The starting design was an 82-residue minibinder modelled against a DUF2505 domain-containing protein from Corynebacterium.

Target: MKSTSNQSPASPDLHQIKPVNIHRLAELFELLEADYVLVNKVSESGSDGDLDDTAEKHAEKNTQKNTEKNTESSTGPSLGDALVLQTGLPHITIHFDLEDDVLSAFAVWEGRIPARAEAKVGAFVSHFNWNMAAPTLSYDFRVKGNGSPTDKEPTEEIAICANRAMGVGEGLTRNQLGSFVLSALDSFGSAFETVAQEFPQSVKWQEKENVHQSPAARKKGQGR

Starting design: SNMTPLELLKEIKKLVEKAIETGDVKELFEFVEKIKKSKGYGSLYYIIRFVLRPYIKKGNVSPEELEKLKSIIEVVIEFMEN

Folding the sequences together gives this model.
């Protein structure tokens, strides 16, 4: 995952346009000493968007075992197309993906919203997208409790998502690629701060940190 | 704050340079802690949280680590300026 050395060449050619691929993105994260994981797009287990913490080990094991009838082995021409780069901000999971000459960044907010609030979520997302240049917000349903044996009918919750994308068919310079990554992170952080303000009851990590001074607690009256 | 993310990053770079020159990281750490309590800086928050904070959380930083931190900040500034 990490390079064994910070490349010791002369300063990178910041003006050279090069093809964009997922490994070039990983090199950028290595340059920044930023945490990331490369994960396989194939969802064989049916897990939700949080593959296990050993996604890279899983990919290595599958390649080594050769037990699947997967004729496109890891040496296939689209290997780079099979990988996404996972990273994050606090309470935000982020994936960078390259498909059909489009570089996409996709983010999922940690907060969950009751399914009954879908109309409010839809109105908020629509209003945000109309008024904000970036990112594009959307929402999706996630099953709470992952279908536990004790749940006859699992409860669904809403996860708010965001995306940024750009066409990269003609390639990018290193600084253009870096600019997209930083811009995506910045827009995701800003957007989900706005989401947290709109859906404060879904912000459970702030309740743990600020319960003593919450305006909501003061409004309801302490001791109820 | 009133500063843009790029302006904040340039100020952090100045503080890293000062720490390299003086051997004293106190002002840098105090500034980063102040920024950490701010909000609305996704890319700068990423840099502070995941790039800078491991160095600062250790409580001491070697001259070599400060030079590396400076170079990472310079790269990020280049990304933001194009």
């Amino acid at each position: 995952m990490k390079s064994t050395s910070n490349q010791s060449p002369a300063s990178p050619d910041l003006h050279q346009i090069k093809p964009v691929n997922i490994h070039r993105l990983a090199e950028l994260f290595e340059l920044l000493e930023a945490d990331y994981v490369l994960v396989n797009k194939v969802s064989e287990s049916g897990s939700d968007g949080d593959l296990d913490d050993t996604a890279e080990k899983h990919a290595e094991k599958n390649t080594q075992k050769n037990t699947e009838k997967n004729t496109e082995s890891s040496t296939g021409p689209s290997l780079g197309d099979a990988l996404v780069l996972q990273t994050g901000l606090p309470h935000i999971t982020i994936h960078f993906d390259l498909e059909d000459d489009v570089l996409s960044a996709f983010a999922v907010w940690e907060g969950r919203i009751p399914a009954r609030a879908e109309a409010k979520v839809g109105a908020f997302v629509s209003h945000f997208n109309w008024n904000m240049a970036a990112p594009t917000l959307s929402y999706d349903f996630r099953v709470k409790g992952n279908g536990s044996p004790t749940d006859k009918e699992p409860t669904e919750e809403i996860a708010i998502c965001a995306n940024r994308a750009m066409g990269v068919g003609e390639g990018l310079t290193r600084n253009q690629l870096g600019s997209f990554v930083l811009s995506a992170l910045d827009s995701f952080g800003s957007a989900f701060e706005t989401v947290a303000q709109e859906f404060p009851q879904s912000v459970k990590w702030q309740e743990k940190e600020n319960v003593h001074q919450s305006p909501a607690a003061r409004k309801k009256g302490q001791g109820r | 704050s009133n500063m843009t993310p790029l302006e904040l990053l340039k100020e952090i770079k100045k503080l890293v340079e000062k720490a390299i020159e003086t051997g004293d990281v106190k002002e840098l750490f105090e500034f980063v802690e102040k920024i950490k309590k701010s909000k609305g800086y996704g890319s700068l928050y990423y840099i502070i949280r995941f790039v800078l904070r491991p160095y600062i959380k250790k409580g001491n930083v070697s001259p070599e680590e400060l030079e590396k931190l400076k170079s990472i900040i310079e790269v990020v500034i280049e990304f933001m300026e194009n």

The binder lay against the target mainly through helices 3 and 4. Tyr46, Phe50, Ile72, Val76 and Phe79 covered a leucine-rich surface that included the target's Leu28, Leu32, Leu89, Leu182 and Leu185. Around it, Tyr55 and Lys68 engaged the target's Glu33, Glu78 paired with its Arg174, and the backbones of Gly40 and Gly42 hydrogen-bonded to its Glu193 and Asp186, respectively.

All structures and binding changes here were computed, not measured. Each trial was compared with the template, meaning the best design so far. Residues belong to the binder unless identified as the target's.

## Trial 1

G40N/S43V/V75T was expected to weaken binding. Asn40 lost glycine's backbone hydrogen bond to the target's Glu193. Val43 kept serine's contact with the target's Leu182, and Thr75 touched the target's Leu32 as well as Leu31. Glycine allows backbone shapes that other residues find costly, so the loop swap was a plausible cause, though it was not tested alone.

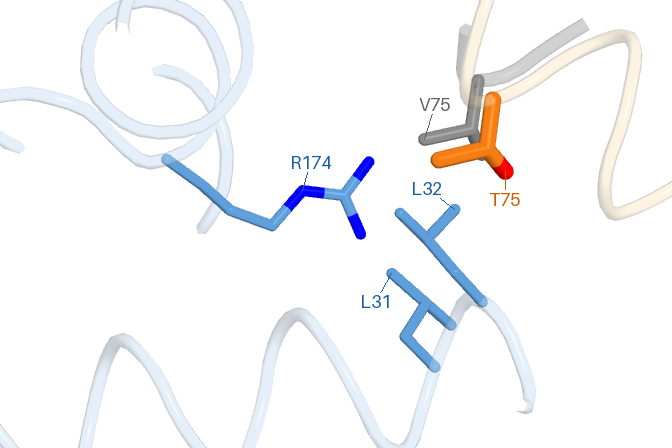
V75T near the target's Leu31, Leu32 and Arg174, with the old side chain gray, the new one orange and target residues blue. Only one of the repeated predictions is pictured each time, with dashes for its possible hydrogen bonds; a bond that most other predictions lack is treated as absent in the text.

## Trial 2

The P54K/V75T variant seemed, in the model, to bind more strongly than the template. Pro54 in helix 3 had made no lasting contact, whereas the long, flexible Lys54 hydrogen-bonded to the backbone of the target's Glu33. Thr75 again reached the target's Leu31 and Leu32. The lysine was an appealing explanation, but either swap could have contributed.

Both were carried forward. In this new template, Ser43 hydrogen-bonded to the target's Asp186, and Phe50 lay against its Ala34 and Asp35.

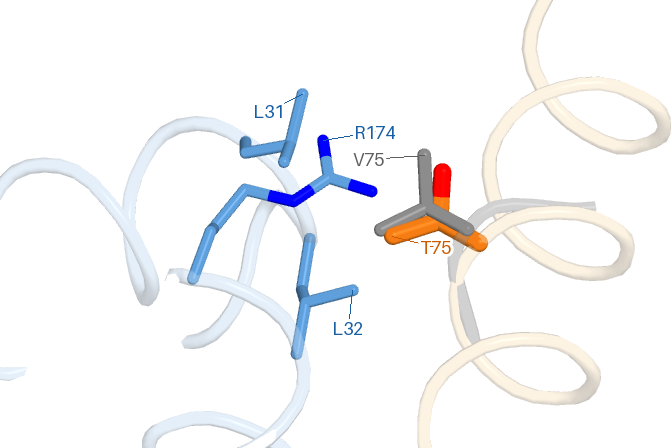
V75T beside the target's Leu31, Leu32 and Arg174.

## Trial 3

Predicted binding with Y55D/I72L/F79Y worsened sharply. Phe79 had nestled among the target's Leu28, Leu32, Arg174, Asn175, Gly178 and Leu182, but Tyr79 kept only Leu28, suggesting little room for a hydroxyl. Asp55 lost the hydrogen bond to the target's Glu33 and brought a like charge toward it, while Leu72 held only the target's Leu32. The binder shifted, and Glu78 lost its salt bridge.

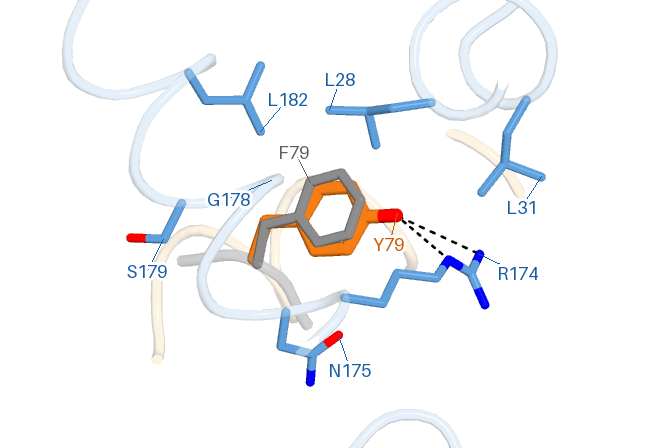
F79Y among the target's Leu28, Arg174, Asn175, Gly178 and Leu182.

## Trial 4

Bearing L44Y/Y46H/V76H, the binder was predicted to bind much less strongly. Position 44 stayed peripheral, and His46 traded the target's Leu89 for Pro90. His76 left the target's Leu182 for Leu32, hydrogen-bonding to its backbone. The binder moved, gaining contacts around Tyr41 and Ser43 but losing some from Lys68, Ile72 and Thr75. Polar histidine may have been a poor fit between leucines.

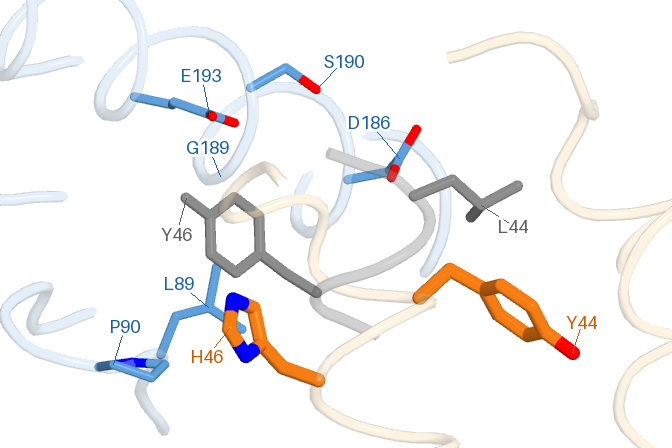
Y46H and L44Y near the target's Leu89, Pro90, Asp186 and Glu193.

## Trial 5

K36R/K57E was expected to leave binding about as it was. Neither position held a steady contact before or after, which probably explained why even a charge reversal was tolerated. The binder shifted and Phe50 met the target's Phe29, Leu89 and Leu185, without evident benefit. The template stayed.

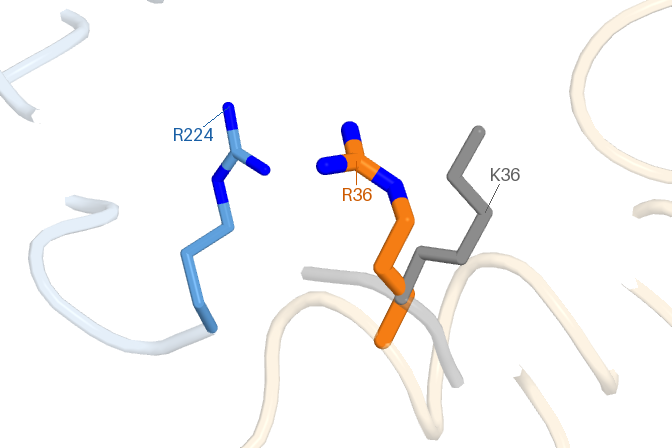
K36R, shown with the target's Arg224.

## Trial 6

The modelled V51T/V76M variant appeared to bind about as strongly as the template. Thr51 gave up a faint contact with the target's Leu32. Met76 kept the target's Leu182 and also reached Leu32, as suits a flexible hydrophobic side chain. The binder shifted and Arg53 paired with the target's Asp35, but these additions brought no net gain, and neither swap was kept.

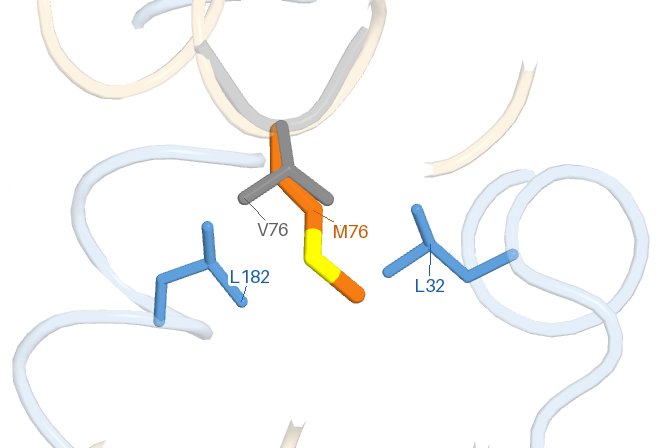
V76M beside the target's Leu32 and Leu182.

## Trial 7

Computed binding with L44M/F50M/E78N worsened. Met44, like leucine, only grazed the target's Asp186, and Met50 kept the target's Ala34 but lost Asp35. Neutral Asn78 could not replace glutamate's salt bridge to the target's Arg174. That loss was a likely contributor, although the whole binder also moved.

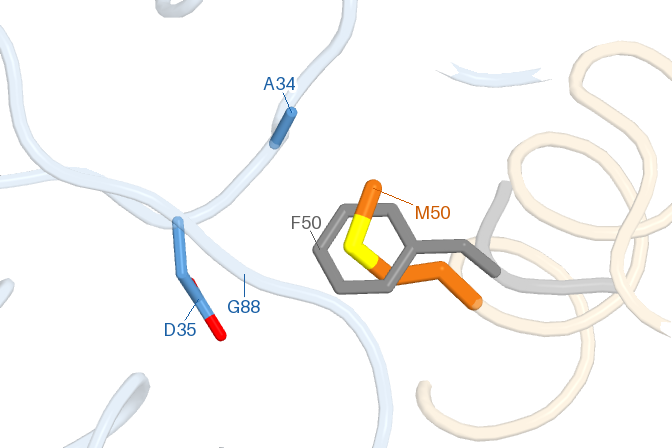
F50M near the target's Ala34, Asp35 and Gly88.

## Trial 8

With I72P/V76I, the binder was predicted to bind far less strongly. Pro72 still touched the target's Leu32 and Glu33, and Ile76 added the target's Leu32 to Leu182. However, proline lacks the backbone NH that a helix needs and may have distorted helix 4. Consistent with that, the binder shifted: Lys68 left the target's Glu33 and Phe79 left its Leu32, even as Phe50 gained hydrophobic contacts.

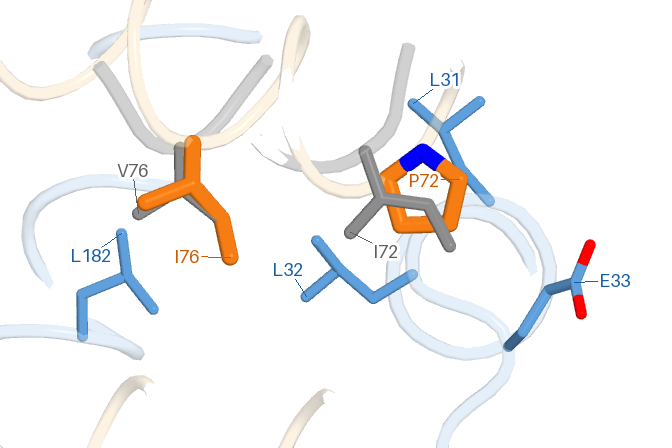
I72P and V76I facing the target's Leu31, Leu32, Glu33 and Leu182.

## Trial 9

I47M/F50I/Y55H was expected to weaken binding. Met47 settled against the target's Leu32 and Leu182, where isoleucine had made only glancing contact. Ile50 lost the target's Ala34 and Asp35, while His55 preserved the hydrogen bond to its Glu33. With packing both gained and lost, the contacts did not clearly explain the decline.

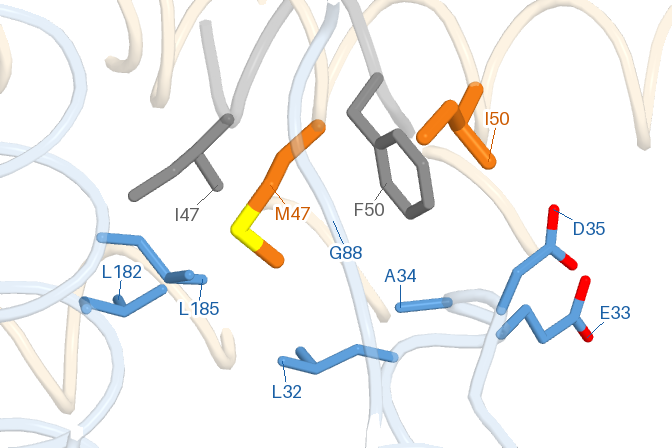
I47M and F50I near the target's Leu32, Ala34, Asp35, Leu182 and Leu185.

## Trial 10

The I47L/V76E variant seemed by prediction to bind far less strongly than the template. It could not be placed on the target with confidence, so its contacts were unknown. I47L was chemically mild, whereas Glu76 put a charge where valine had rested on the target's Leu182. The cost of burying that charge was the likelier cause.

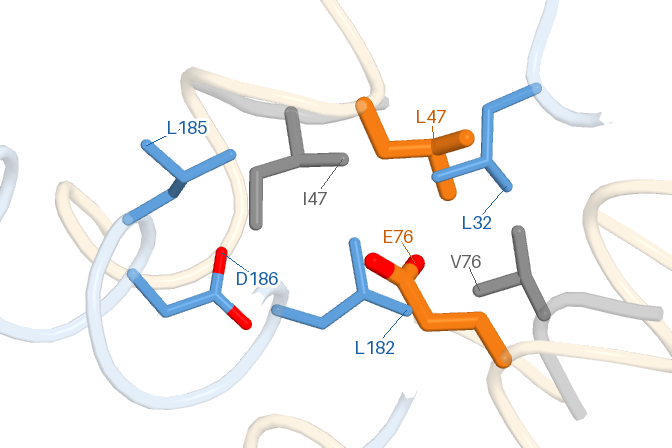
V76E and I47L, shown with the target's Leu32, Leu182, Leu185 and Asp186.

## Trial 11

Predicted binding with S43V/K68R declined. Val43 touched the target's Leu182 but, lacking a hydroxyl, gave up serine's hydrogen bonding to the target's Asp186. Arg68 formed a salt bridge with the target's Glu33, and Arg49 reached its Pro90, while Thr75 left its Leu31. S43V had now appeared in two weaker variants, which cast suspicion on it without isolating it.

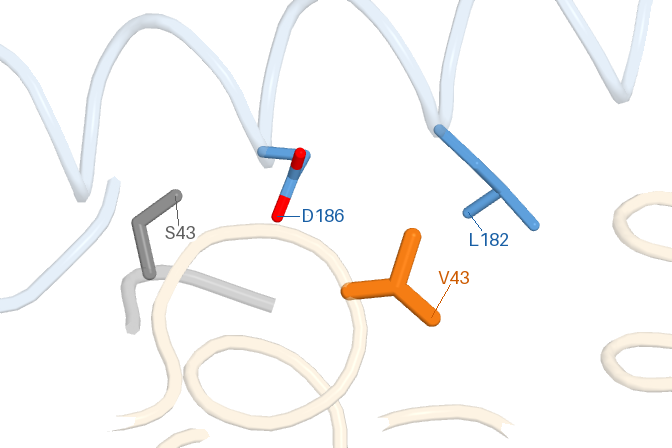
S43V near the target's Leu182 and Asp186, with the old binder laid onto the new pose.

## Trial 12

Carrying Y45H/Y46R/I47V, the binder was computed to bind less strongly. Position 45 had no steady contact either way. Arg46 left the target's Leu89 to form a salt bridge with its Glu193, and Val47 touched the target's Leu185 and Asp186. Water competes for exposed charges, so the new pair may not have repaid the lost hydrophobic packing.

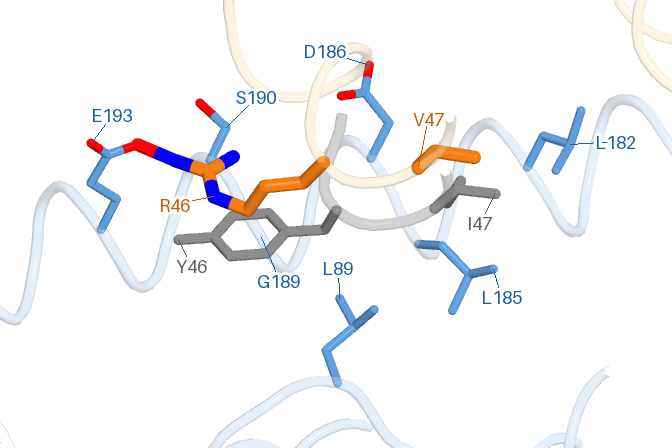
Y46R and I47V near the target's Leu89, Leu185, Asp186 and Glu193.

## Trial 13

Y46D/E78D was expected to reduce binding. Short, charged Asp46 only brushed the target's Leu89, which tyrosine had covered. Asp78 kept glutamate's charge but, being one carbon shorter, no longer bridged to the target's Arg174. Reach appeared to matter along with chemistry.

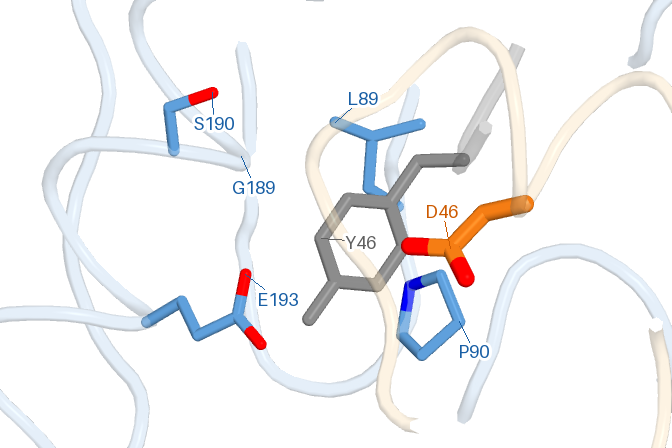
Y46D near the target's Leu89, Pro90 and Glu193.

## Trial 14

In the model, the S43K/L44E/Y46M variant seemed to bind about as strongly as the template. Met46 kept the target's Leu89 and added Gly189, suggesting that a nonaromatic hydrophobe could serve here. Lys43 exchanged the hydrogen bonds to the target's Asp186 for contact with its Ser190, and Glu44 stayed peripheral.

As the binder shifted, Phe50 reached the target's Leu185 and Arg53 bonded to the backbone of its Gly88, perhaps compensating. Ser43 was therefore replaceable in this setting, but the template was retained.

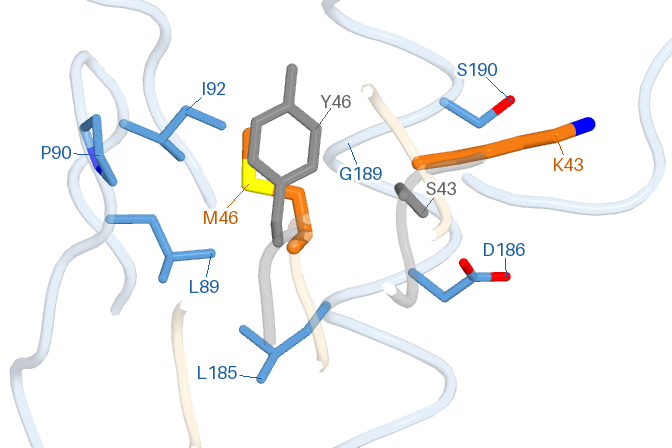
Y46M and S43K near the target's Leu89, Asp186, Gly189 and Ser190.

## Trial 15

Modelled binding with S43R/Y46N/V51Y worsened. The binder moved, with Arg43 leaving the target's Asp186 for Gly189 and a salt bridge to Glu193. Tyr51 gained packing against the target's Leu32 and Glu33, but Asn46 scarcely reached its Leu89. As in trials 4, 12 and 13, a weaker prediction accompanied the loss of that leucine contact.

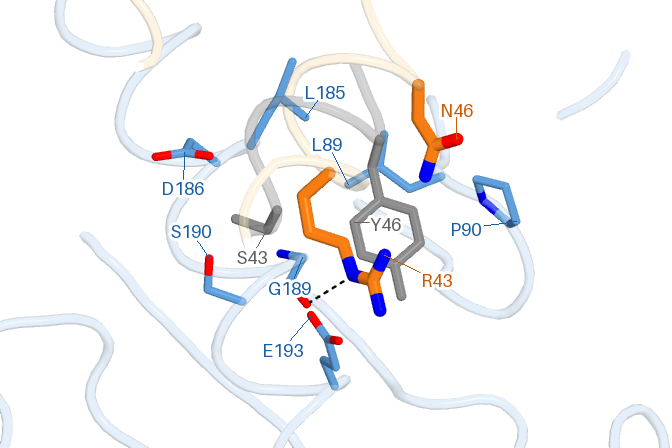
S43R and Y46N near the target's Leu89, Asp186, Gly189 and Glu193.

## Trial 16

Bearing I47V/F50N/N82Q, the binder was predicted to bind more strongly. The longer Gln82 extended the C-terminal contact from the target's Asn175 to its Gln176 and Ser179, a polar patch suited to an amide. Val47 made no steady contact, and Asn50 only skimmed the target's Glu33, Ala34, Asp35 and Gly88.

Tyr46 gained a hydrogen bond to the target's Thr87, perhaps helped by having smaller neighbors, while Thr75 lost the target's Leu31. No swap could be credited alone, and all three entered the template.

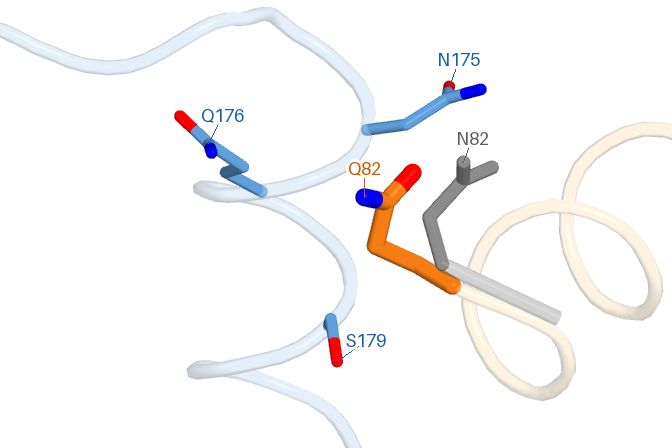
N82Q beside the target's Asn175, Gln176 and Ser179.

## Trial 17

N50L/M80F was expected to weaken binding greatly. Leu50 rested on the target's Ala34, and Phe80 pressed against its Leu182, which methionine had only grazed. The binder shifted, breaking Ser43's hydrogen bond to the target's Asp186 and Tyr45's contact with its Pro90. Thr75 traded the target's Leu32 for Leu31, and Lys68 gained a salt bridge to its Glu33. The added bulk may have disturbed the fit.

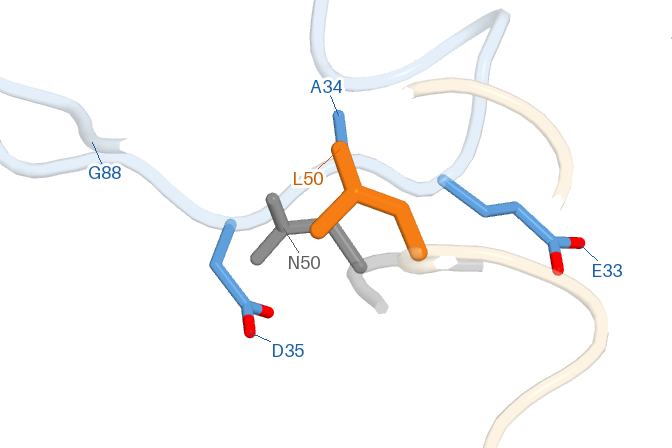
N50L near the target's Glu33, Ala34, Asp35 and Gly88.

## Trial 18

The K36R/V76M/M80F variant appeared in the prediction to bind far less strongly than the template. Arg36 made no steady contact, Met76 spanned the target's Leu32 and Leu182, and Phe80 again met that Leu182. Ser43 again lost its bond to the target's Asp186, and Tyr46 lost the target's Ala34 and Thr87.

K36R and V76M had each been tolerated on the earlier template, so the rigid Phe80 ring was the main suspect, although crowding with Met76 remained possible.

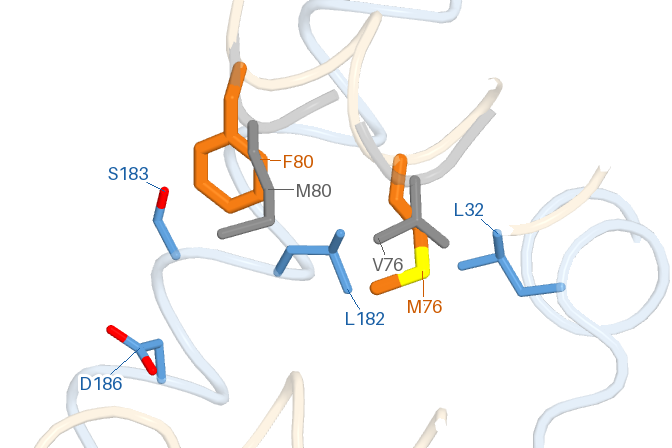
V76M and M80F near the target's Leu32, Leu182, Ser183 and Asp186.

## The overall best

The trial 16 design, carrying I47V/F50N/P54K/V75T/N82Q, was the best. It had a confidently modelled interface and was predicted to bind far better than the start.

Final design: SNMTPLELLKEIKKLVEKAIETGDVKELFEFVEKIKKSKGYGSLYYVIRNVLRKYIKKGNVSPEELEKLKSIIETVIEFMEQ

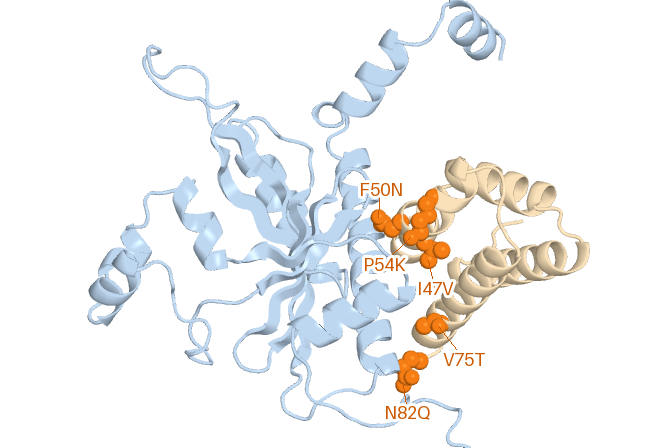
The whole final complex, with the target pale blue, the binder pale orange and side chains that differ from the start as orange spheres.

## What this target wants

The predictions favored a hydrophobic center with polar edges, though the grouped swaps left individual contributions uncertain. Phe79 and Ile72, with valine or methionine at 76, covered the target's Leu28, Leu32 and Leu182. Position 46 needed enough hydrophobic reach to cover the target's Leu89, and tyrosine could also bond to its Thr87.

At the edges, the predictions favored hydrogen-bond donors at 54 and 55 for the target's Glu33, glutamate at 78 for its Arg174, and usually serine at 43 for its Asp186. The best design also had the smaller Val47 and Asn50, Thr75 against the target's Leu32, and Gln82 along its polar patch.

The predictions argued against proline at 72, histidine or glutamate at 76, tyrosine at 79, phenylalanine at 80, and side chains at 46 that abandoned the target's Leu89. New contacts often failed to help when they came at the expense of existing ones.